# Nanobody mutants against a Lactobacillus N-acetyltransferase

Target, an N-acetyltransferase from Lactobacillus: MFTFYDPHQFFKEYDDNEQLIYHWSMDKIERTDGKVWAINHMFIAPNQNKEAVLDKNMALVMEFAKNTKLPIWPLDPLVVDYFQQHPEFHKVWYHRPAQATN

Starting nanobody, numbered sequentially along the chain: EVQLVESGGGLVQPGGSLRLSCAASGFTVSKTDVGWFRQAPGQEREFVALIYPGGGRTDYEDSAKGRFTISRDNAKNTVYLQMNSLKPEDTGVYFCAALRRGPEDDTETWYWGQGTQVTVSS

The two are predicted to dock like this:
């Protein structure tokens, strides 16, 4: 069975020429009010459609949030921007900041 | 080789202050997420504070806000945690941690120091 519960999760994909498309990871971190998934920095290869890569991987992040019932703490500025632009992620955003420009 | 060495822990009375230091080698603290975590006996390591790369933006656990300050000295490649108004609840081993590329792939993982003991008791 694929597990959602490993405290360190990592993700990567290569194209047909074995060139890296993206990689990223996340870690389960203890906060005072419970555990969170901290999303570490995402690498997306410069020739890739950044929006498409984010759409795919943030759908996976939402799946983890729902299955583990843990909120998401984005450390990566690309993910912060994505969450700001996609209101469905506000429900899972750990202590979402009030500022517009994070 | 990445290394994080904590120092500055000790025994202090409630209301006292301590300054923890995290001397880093093998990476540049100003380009790396570096944080402090603490662990009381029988509990998991709990987040305390984080300083982000670049401009020095920070995050704090709610229990630390207003009492603790994370900072760094780039010339010394060192991160600090100034702890004021200490309470018995702050007792634990304090670990410095840095978010860095893992040894087998390019995804990131947390690297931990050995910790420094902080004890707050009357």
């Amino acid at each position: 069975m694929f597990t959602f519960y490993d405290p360190h999760q990592f993700f990567k994909e290569y194209d047909d020429n074995e060139q890296l498309i993206y990689h990223w990871s996340m870690d389960k971190i203890e906060r005072t009010d419970g555990k969170v998934w901290a999303i570490n920095h995402m690498f997306i290869a410069p020739n890739q459609n950044k929006e498409a890569v984010l759409d795919k991987n943030m759908a996976l992040v939402m799946e983890f949030a729902k299955n583990t019932k843990l909120p998401i703490w984005p450390l990566d500025p690309l993910v912060v921007d994505y969450f700001q632009q996609h209101p469905e992620f506000h429900k899972v955003w750990y202590h979402r900041p009030a500022q517009a420009t994070n | 080789e990445v290394q994080l060495v904590e120092s500055g822990g000790g025994l202090v009375q409630p209301g006292g202050s301590l300054r923890l230091s995290c001397a880093a080698s093998g990476f540049t603290v100003s380009k790396t997420d570096v944080g402090w975590f603490r662990q009381a006996p029988g509990q998991e390591r709990e987040f305390v504070a984080l300083i982000y790369p670049g401009g020095g933006r920070t995050d704090y656990e709610d229990s630390a806000k207003g009492r603790f300050t994370i900072s760094r000295d780039n010339a010394k490649n060192t991160v600090y945690l100034q702890m004021n108004s200490l309470k018995p609840e702050d007792t634990g081993v304090y670990f410095c941690a840095a978010l860095r590329r893992g040894p087998e792939d390019d995804t990131e993982t947390w690297y931990w120091g050995q910790g420094t003991q902080v004890t707050v008791s009357s």

Every structure and outcome here reflects a computed view of the interface, and none is a laboratory measurement.

## CDR3 and its neighbours in CDR1 and CDR2

Mutant 1 carries D105W and W110R. In the nanobody's CDR3, D105 grazes target F10 and K12, while W110 rests against target D27 and I29. Is the predicted effect beneficial, detrimental or neutral?

Result: Strongly detrimental, so the starting design remains the parent. The mutant cannot be placed reliably on the target, which leaves its contacts unknown. Losing the broad ring at 110 is a plausible cause, but either swap could be responsible.

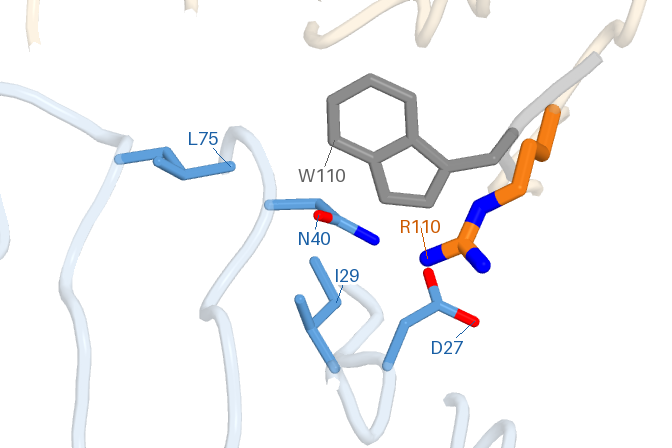
W110R laid onto the parent's pose near target D27, I29, N40 and L75, with the old side chain gray, the new one orange and target residues blue. In every panel, a dashed line is a polar contact in that particular model; the description keeps to bonds found in a majority of the models.

Mutant 2 carries D33I in CDR1, where the aspartate hydrogen-bonds to target H41. Is the target predicted to be bound less tightly?

Result: No, more tightly, and this mutant becomes the parent. I33 only brushes target L75. Elsewhere, binder E46 and E61 each lose a hydrogen bond to target T32, and E61 no longer sits near the like charge of the target's own D33. Relief of that repulsion may help, as may a nonpolar side chain beside a leucine.

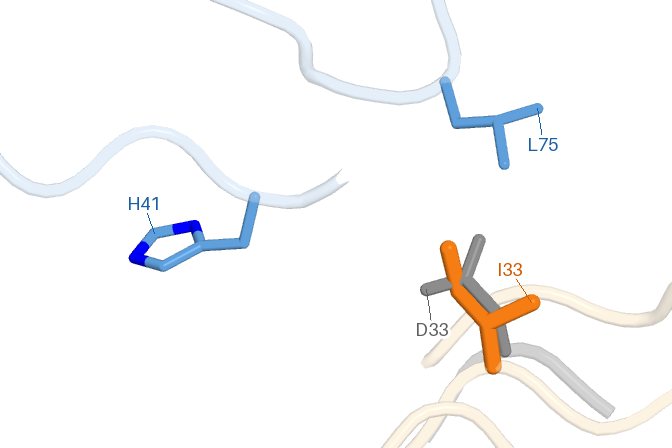
D33I with target H41 and L75.

Mutant 3 combines L50M and L99T. L50 in CDR2 lies against target W73 and L75, and L99 in CDR3 meets target N40. Do these swaps bring about stronger predicted binding than the parent's?

Result: No, predicted binding weakens sharply, and the parent stays. No dependable binding pose emerges. The leucines may provide a fit that flexible methionine or small, polar threonine cannot, though the two effects cannot be separated.

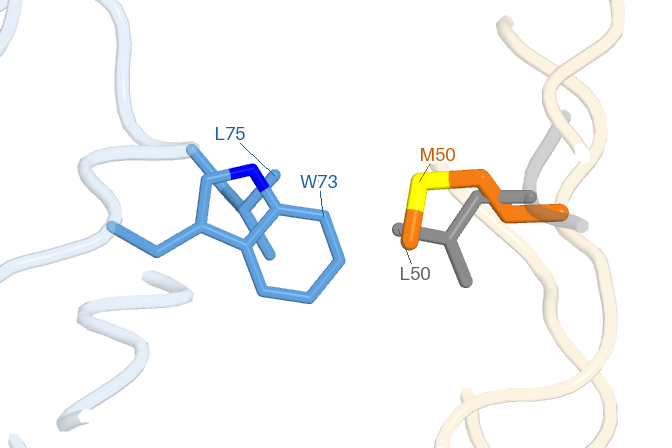
L50M with target W73 and L75.

Mutant 4 carries T107P in CDR3, where the threonine nestles against target F10, H23 and W24. Is the swap expected to enhance or reduce affinity?

Result: It is expected to do neither, and the parent is unchanged. Proline keeps those contacts and adds target S25, while binder D106 loses its packing against H23. This aromatic patch seems to accept either compact side chain.

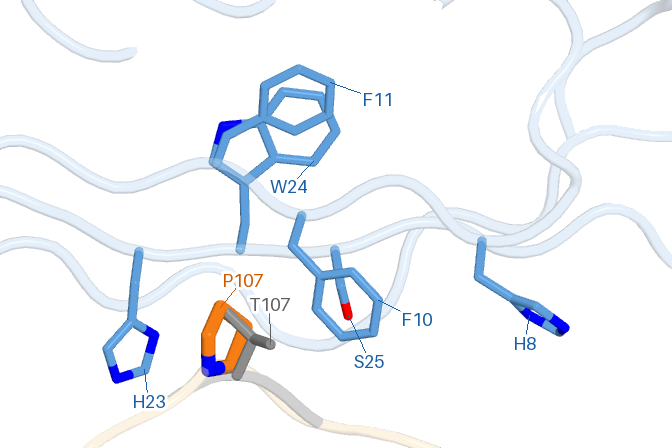
T107P with target F10, H23, W24 and S25.

Mutant 5 combines L50I and W110K. Binder L50 contacts target W73 and L75, and binder W110 covers target D27 and I29. Would you say the modelled nanobody attaches better than before?

Result: No, it is predicted to attach far less well, and both swaps are dropped. Its position on the target is too uncertain to assign contacts. Lysine lacks tryptophan's flat surface and isoleucine branches differently from leucine, so either could spoil the packing.

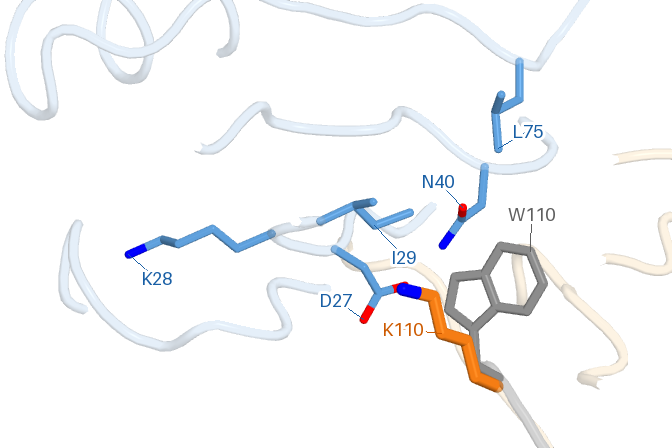
W110K laid onto the parent's pose near target D27, K28 and I29.

## Along CDR3

Mutant 6 combines E108L and T109H. Binder E108 lies against target H41, hydrogen-bonds to that residue's backbone and makes a backbone hydrogen bond to target S25. Binder T109 skims target H8. Do the swaps make a weaker predicted binder?

Result: Yes, weaker, so neither is kept. L108 retains the S25 bond and the H41 packing but loses the hydrogen bond to H41. H109 now leans on target H8 and hydrogen-bonds to it. The polar contact lost at 108 may outweigh the one gained at 109.

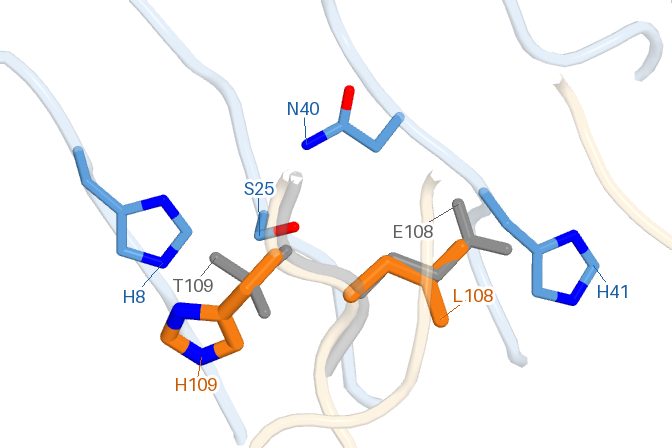
E108L and T109H with target H8, S25, N40 and H41.

Mutant 7 pairs W110D with I33F in CDR1. Binder W110 sits on target D27 and I29, and binder I33 lightly contacts target L75. Which label fits the prediction: beneficial, detrimental or neutral?

Result: Detrimental by a wide margin, and the parent stands. There is no trustworthy pose to inspect. Aspartate would remove the ring and bring a negative charge near target D27, although the bulkier residue at 33 may also contribute.

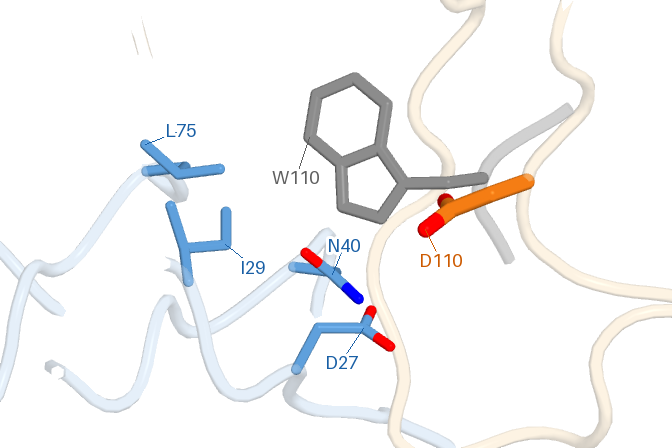
W110D laid onto the parent's pose near target D27, I29, N40 and L75.

Mutant 8 combines R101H and T109Y. Binder R101 has no consistent target contact, and T109 just reaches target H8. Will the target be held less tightly in the prediction?

Result: Yes, much less tightly, and the swaps are set aside. H101 also finds no steady partner, while Y109 settles against target F10. These contacts do not explain so large a loss.

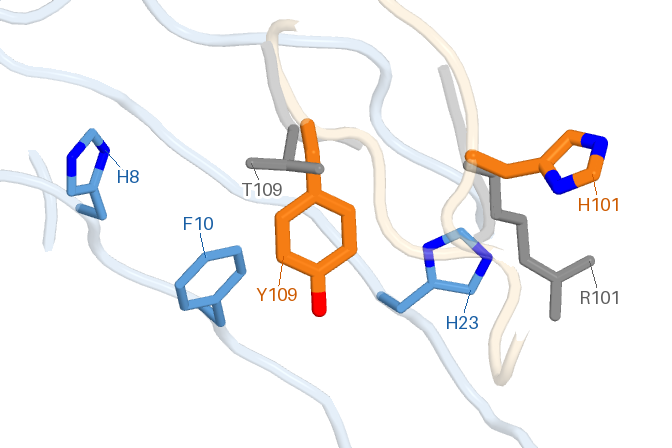
T109Y and R101H with target H8, F10 and H23.

Mutant 9 combines D106E and T109R. Binder D106 rests on target H23, and T109 has only its glancing contact with target H8. Is computed binding stronger than the parent's?

Result: Yes, stronger binding is predicted, and this is the new parent. E106 only grazes H23, while R109 lies against H8. Binder I33 now packs against target H41, and binder E108 gains a further hydrogen bond to that histidine. The benefit may come partly from better seating around H41, though this mutant does not show which swap is responsible.

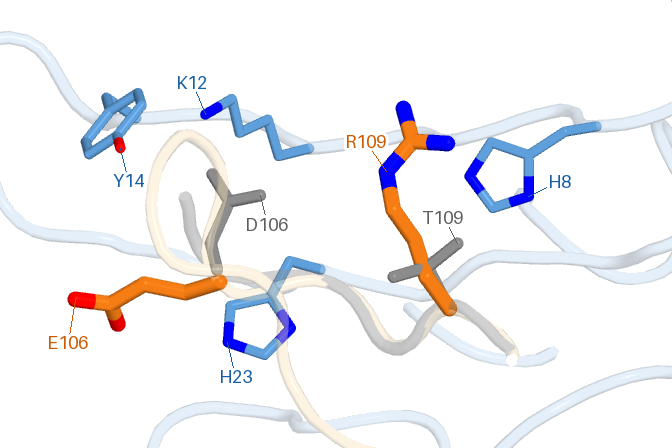
D106E and T109R with target H8, K12, Y14 and H23.

Mutant 10 combines R100L and T107P. Binder R100 makes no lasting target contact, while T107 sits against target F10, H23 and W24. Should we expect the pair to raise or lower affinity?

Result: It is expected to raise affinity, and both swaps pass into the parent. P107 holds the same aromatic patch, L100 has no steady partner, and binder R109 loses its packing against target H8. The contacts offer no clear reason for the gain. T107P alone is neutral in mutant 4, which hints at R100L or at an effect that depends on the surrounding loop.

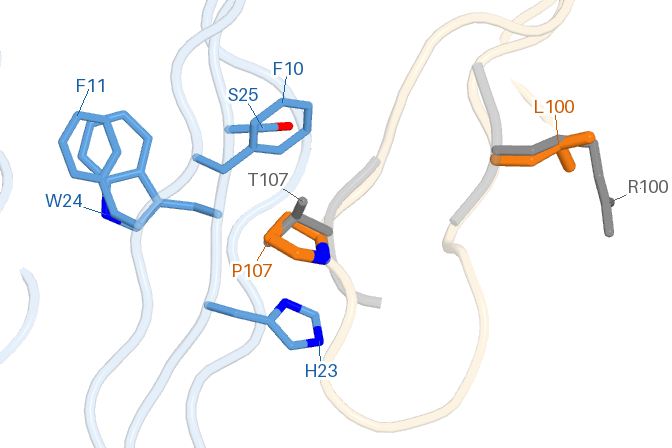
T107P and R100L with target F10, H23, W24 and S25.

Mutant 11 combines L99Q and W110R. Binder L99 contacts target N40, while W110 lies over target D27 and I29 and, in this parent, hydrogen-bonds to D27. Can you say whether the nanobody is predicted to attach better?

Result: It is predicted to attach much less well, so the parent is retained. No reliable complex is found. Arginine might seem a natural partner for D27, but its charge appears insufficient to offset the combined loss of tryptophan and leucine.

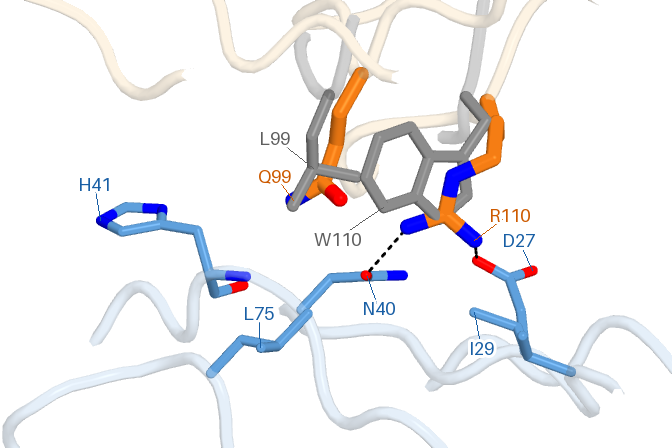
W110R and L99Q with target D27, I29, N40 and H41.

## CDR2 and the CDR3 stretch from 106 to 108

Mutant 12 combines Y52H and R57K in CDR2. Y52 brushes target W73 and L75, and R57 has no regular contact with the target. Does the pair weaken modelled binding?

Result: No, predicted binding is essentially unchanged, and the parent stays. H52 keeps a faint contact with L75, and K57 finds no stable partner. Both positions seem peripheral enough to tolerate similar side chains.

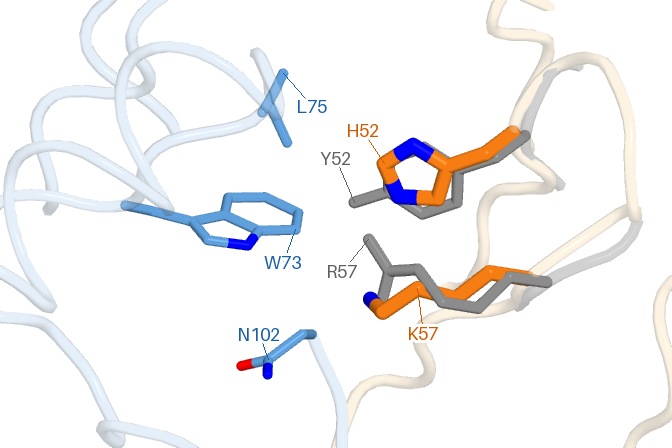
Y52H and R57K with target W73, L75 and N102.

Mutant 13 carries P107N, replacing the CDR3 proline that fits against target F10, H23 and W24. Would you label its computed effect beneficial, detrimental or neutral?

Result: Detrimental, so proline remains. N107 still contacts F10, but trades the packing against H23 and W24 for hydrogen bonds to H23 and the W24 backbone. Close packing, which both threonine and proline supply, probably matters more here. An amide must also shed water to form those bonds.

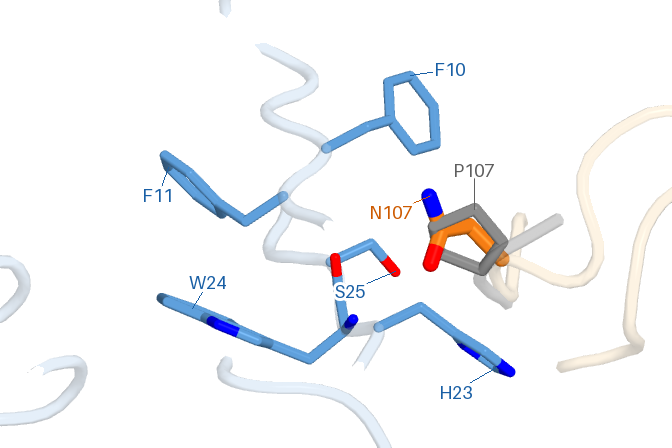
P107N with target F10, H23, W24 and S25.

Mutant 14 carries E106D, restoring the starting residue. Binder E106 makes only slight contact with target K12 and H23. Is a looser hold on the target predicted?

Result: No, an about equally tight one, and E106 is kept. D106 forms a salt bridge with K12, which may add little because water competes for both charges. The tie suggests that T109R is the more useful swap in mutant 9, although the parent has changed since then.

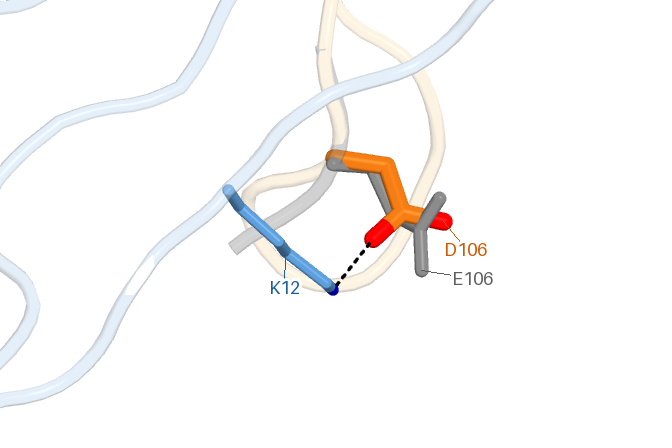
E106D with target K12.

Mutant 15 carries R57K alone, at a CDR2 position with no persistent target contact. Does it give stronger predicted binding than the parent?

Result: No, predicted binding roughly matches the parent's, and the swap is not carried forward. Lysine keeps the positive charge and likewise fails to engage the target steadily, so the interface probably changes little.

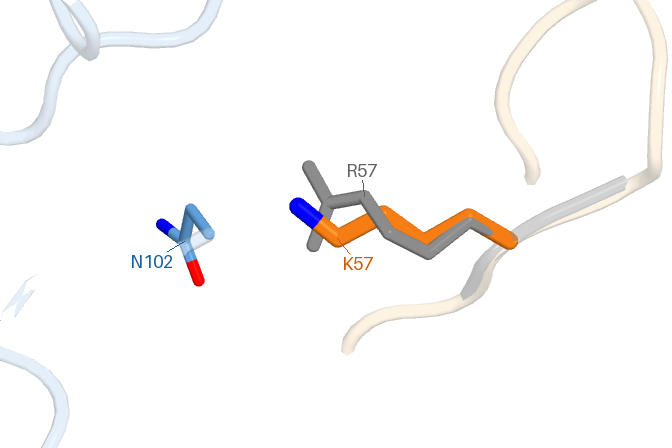
R57K with target N102.

Mutant 16 carries E106F, replacing the binder glutamate that skims target K12 and H23. Is this expected to be affinity-enhancing or affinity-reducing?

Result: Neither is expected, and the parent remains. F106 rests against target F10 instead. Glutamate, aspartate and phenylalanine fare alike despite different contacts, which suggests that binding depends little on any one of them.

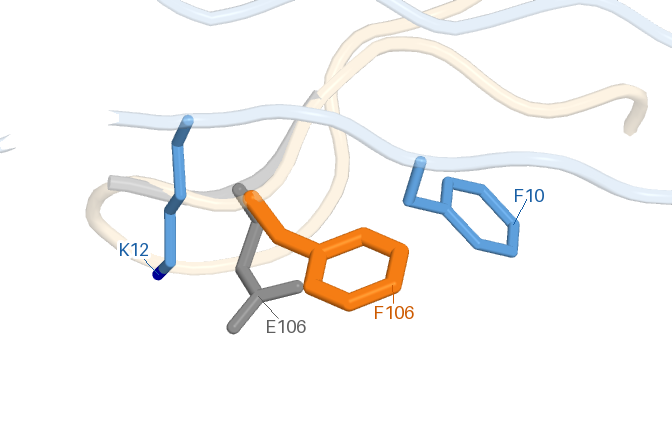
E106F with target F10 and K12.

Mutant 17 combines E106D and E108P. Binder E106 grazes target K12 and H23. Binder E108 lies against target H41, hydrogen-bonds to its side chain and backbone, and has a backbone bond to target S25. Would you expect the nanobody to attach better?

Result: No, it is predicted to attach less well, and neither swap is kept. D106 forms its salt bridge with K12, and binder L99 gains contact with H41. P108 keeps the S25 bond and the H41 packing but loses the hydrogen bonds to H41. Since E106D alone is neutral in this parent, E108P is the likely cause, echoing the loss seen in mutant 6.

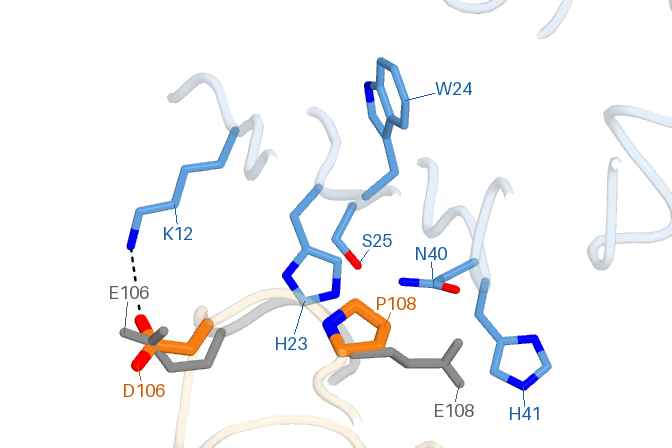
E108P and E106D with target K12, H23, S25 and H41.

## The whole interface

The best design is mutant 10: EVQLVESGGGLVQPGGSLRLSCAASGFTVSKTIVGWFRQAPGQEREFVALIYPGGGRTDYEDSAKGRFTISRDNAKNTVYLQMNSLKPEDTGVYFCAALLRGPEDEPERWYWGQGTQVTVSS

It carries D33I, R100L, D106E, T107P and T109R. Its interface is modelled with confidence, and its predicted binding is far better than that of the starting nanobody.

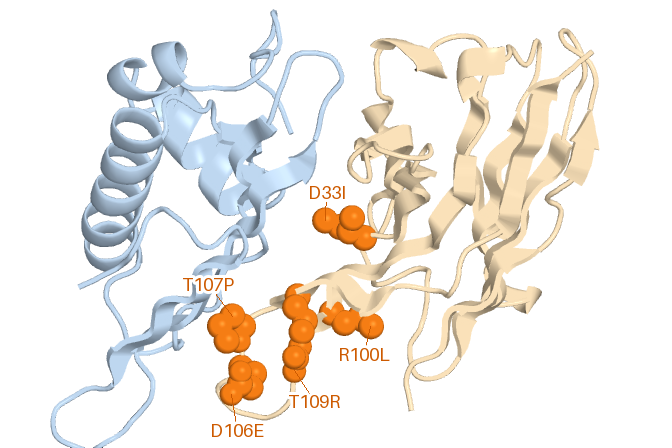
The final complex, with the target pale blue, the binder pale orange and the side chains that differ from the start as orange spheres.

The predictions favor an interface built around binder positions 107, 108 and 110. Position 107 suits a compact side chain, proline or threonine, against target F10, H23 and W24. Position 108 suits a glutamate that can hydrogen-bond to target H41. Position 110 appears to need tryptophan over target D27 and I29: every mutant with a charged residue there fares far worse, though each also carries another swap.

Around that core, the predictions prefer isoleucine to aspartate at binder position 33 and support keeping leucines at 50 and 99, against target W73 and N40. Binder L100 and R109 belong to favorable pairs, but their individual roles are uncertain. The framework adds contacts that no swap tests directly: binder F37 meets target I29, F47 meets target E30, R31 and W73, and E44 and E61 form salt bridges with target K35 and R31, respectively.

Binder positions 52, 57 and 106 tolerate the alternatives tried. The changes to avoid, according to the predictions, are charged replacements for W110, side chains at 108 that cannot hydrogen-bond to target H41, and trading the close packing at 107 for polar contacts.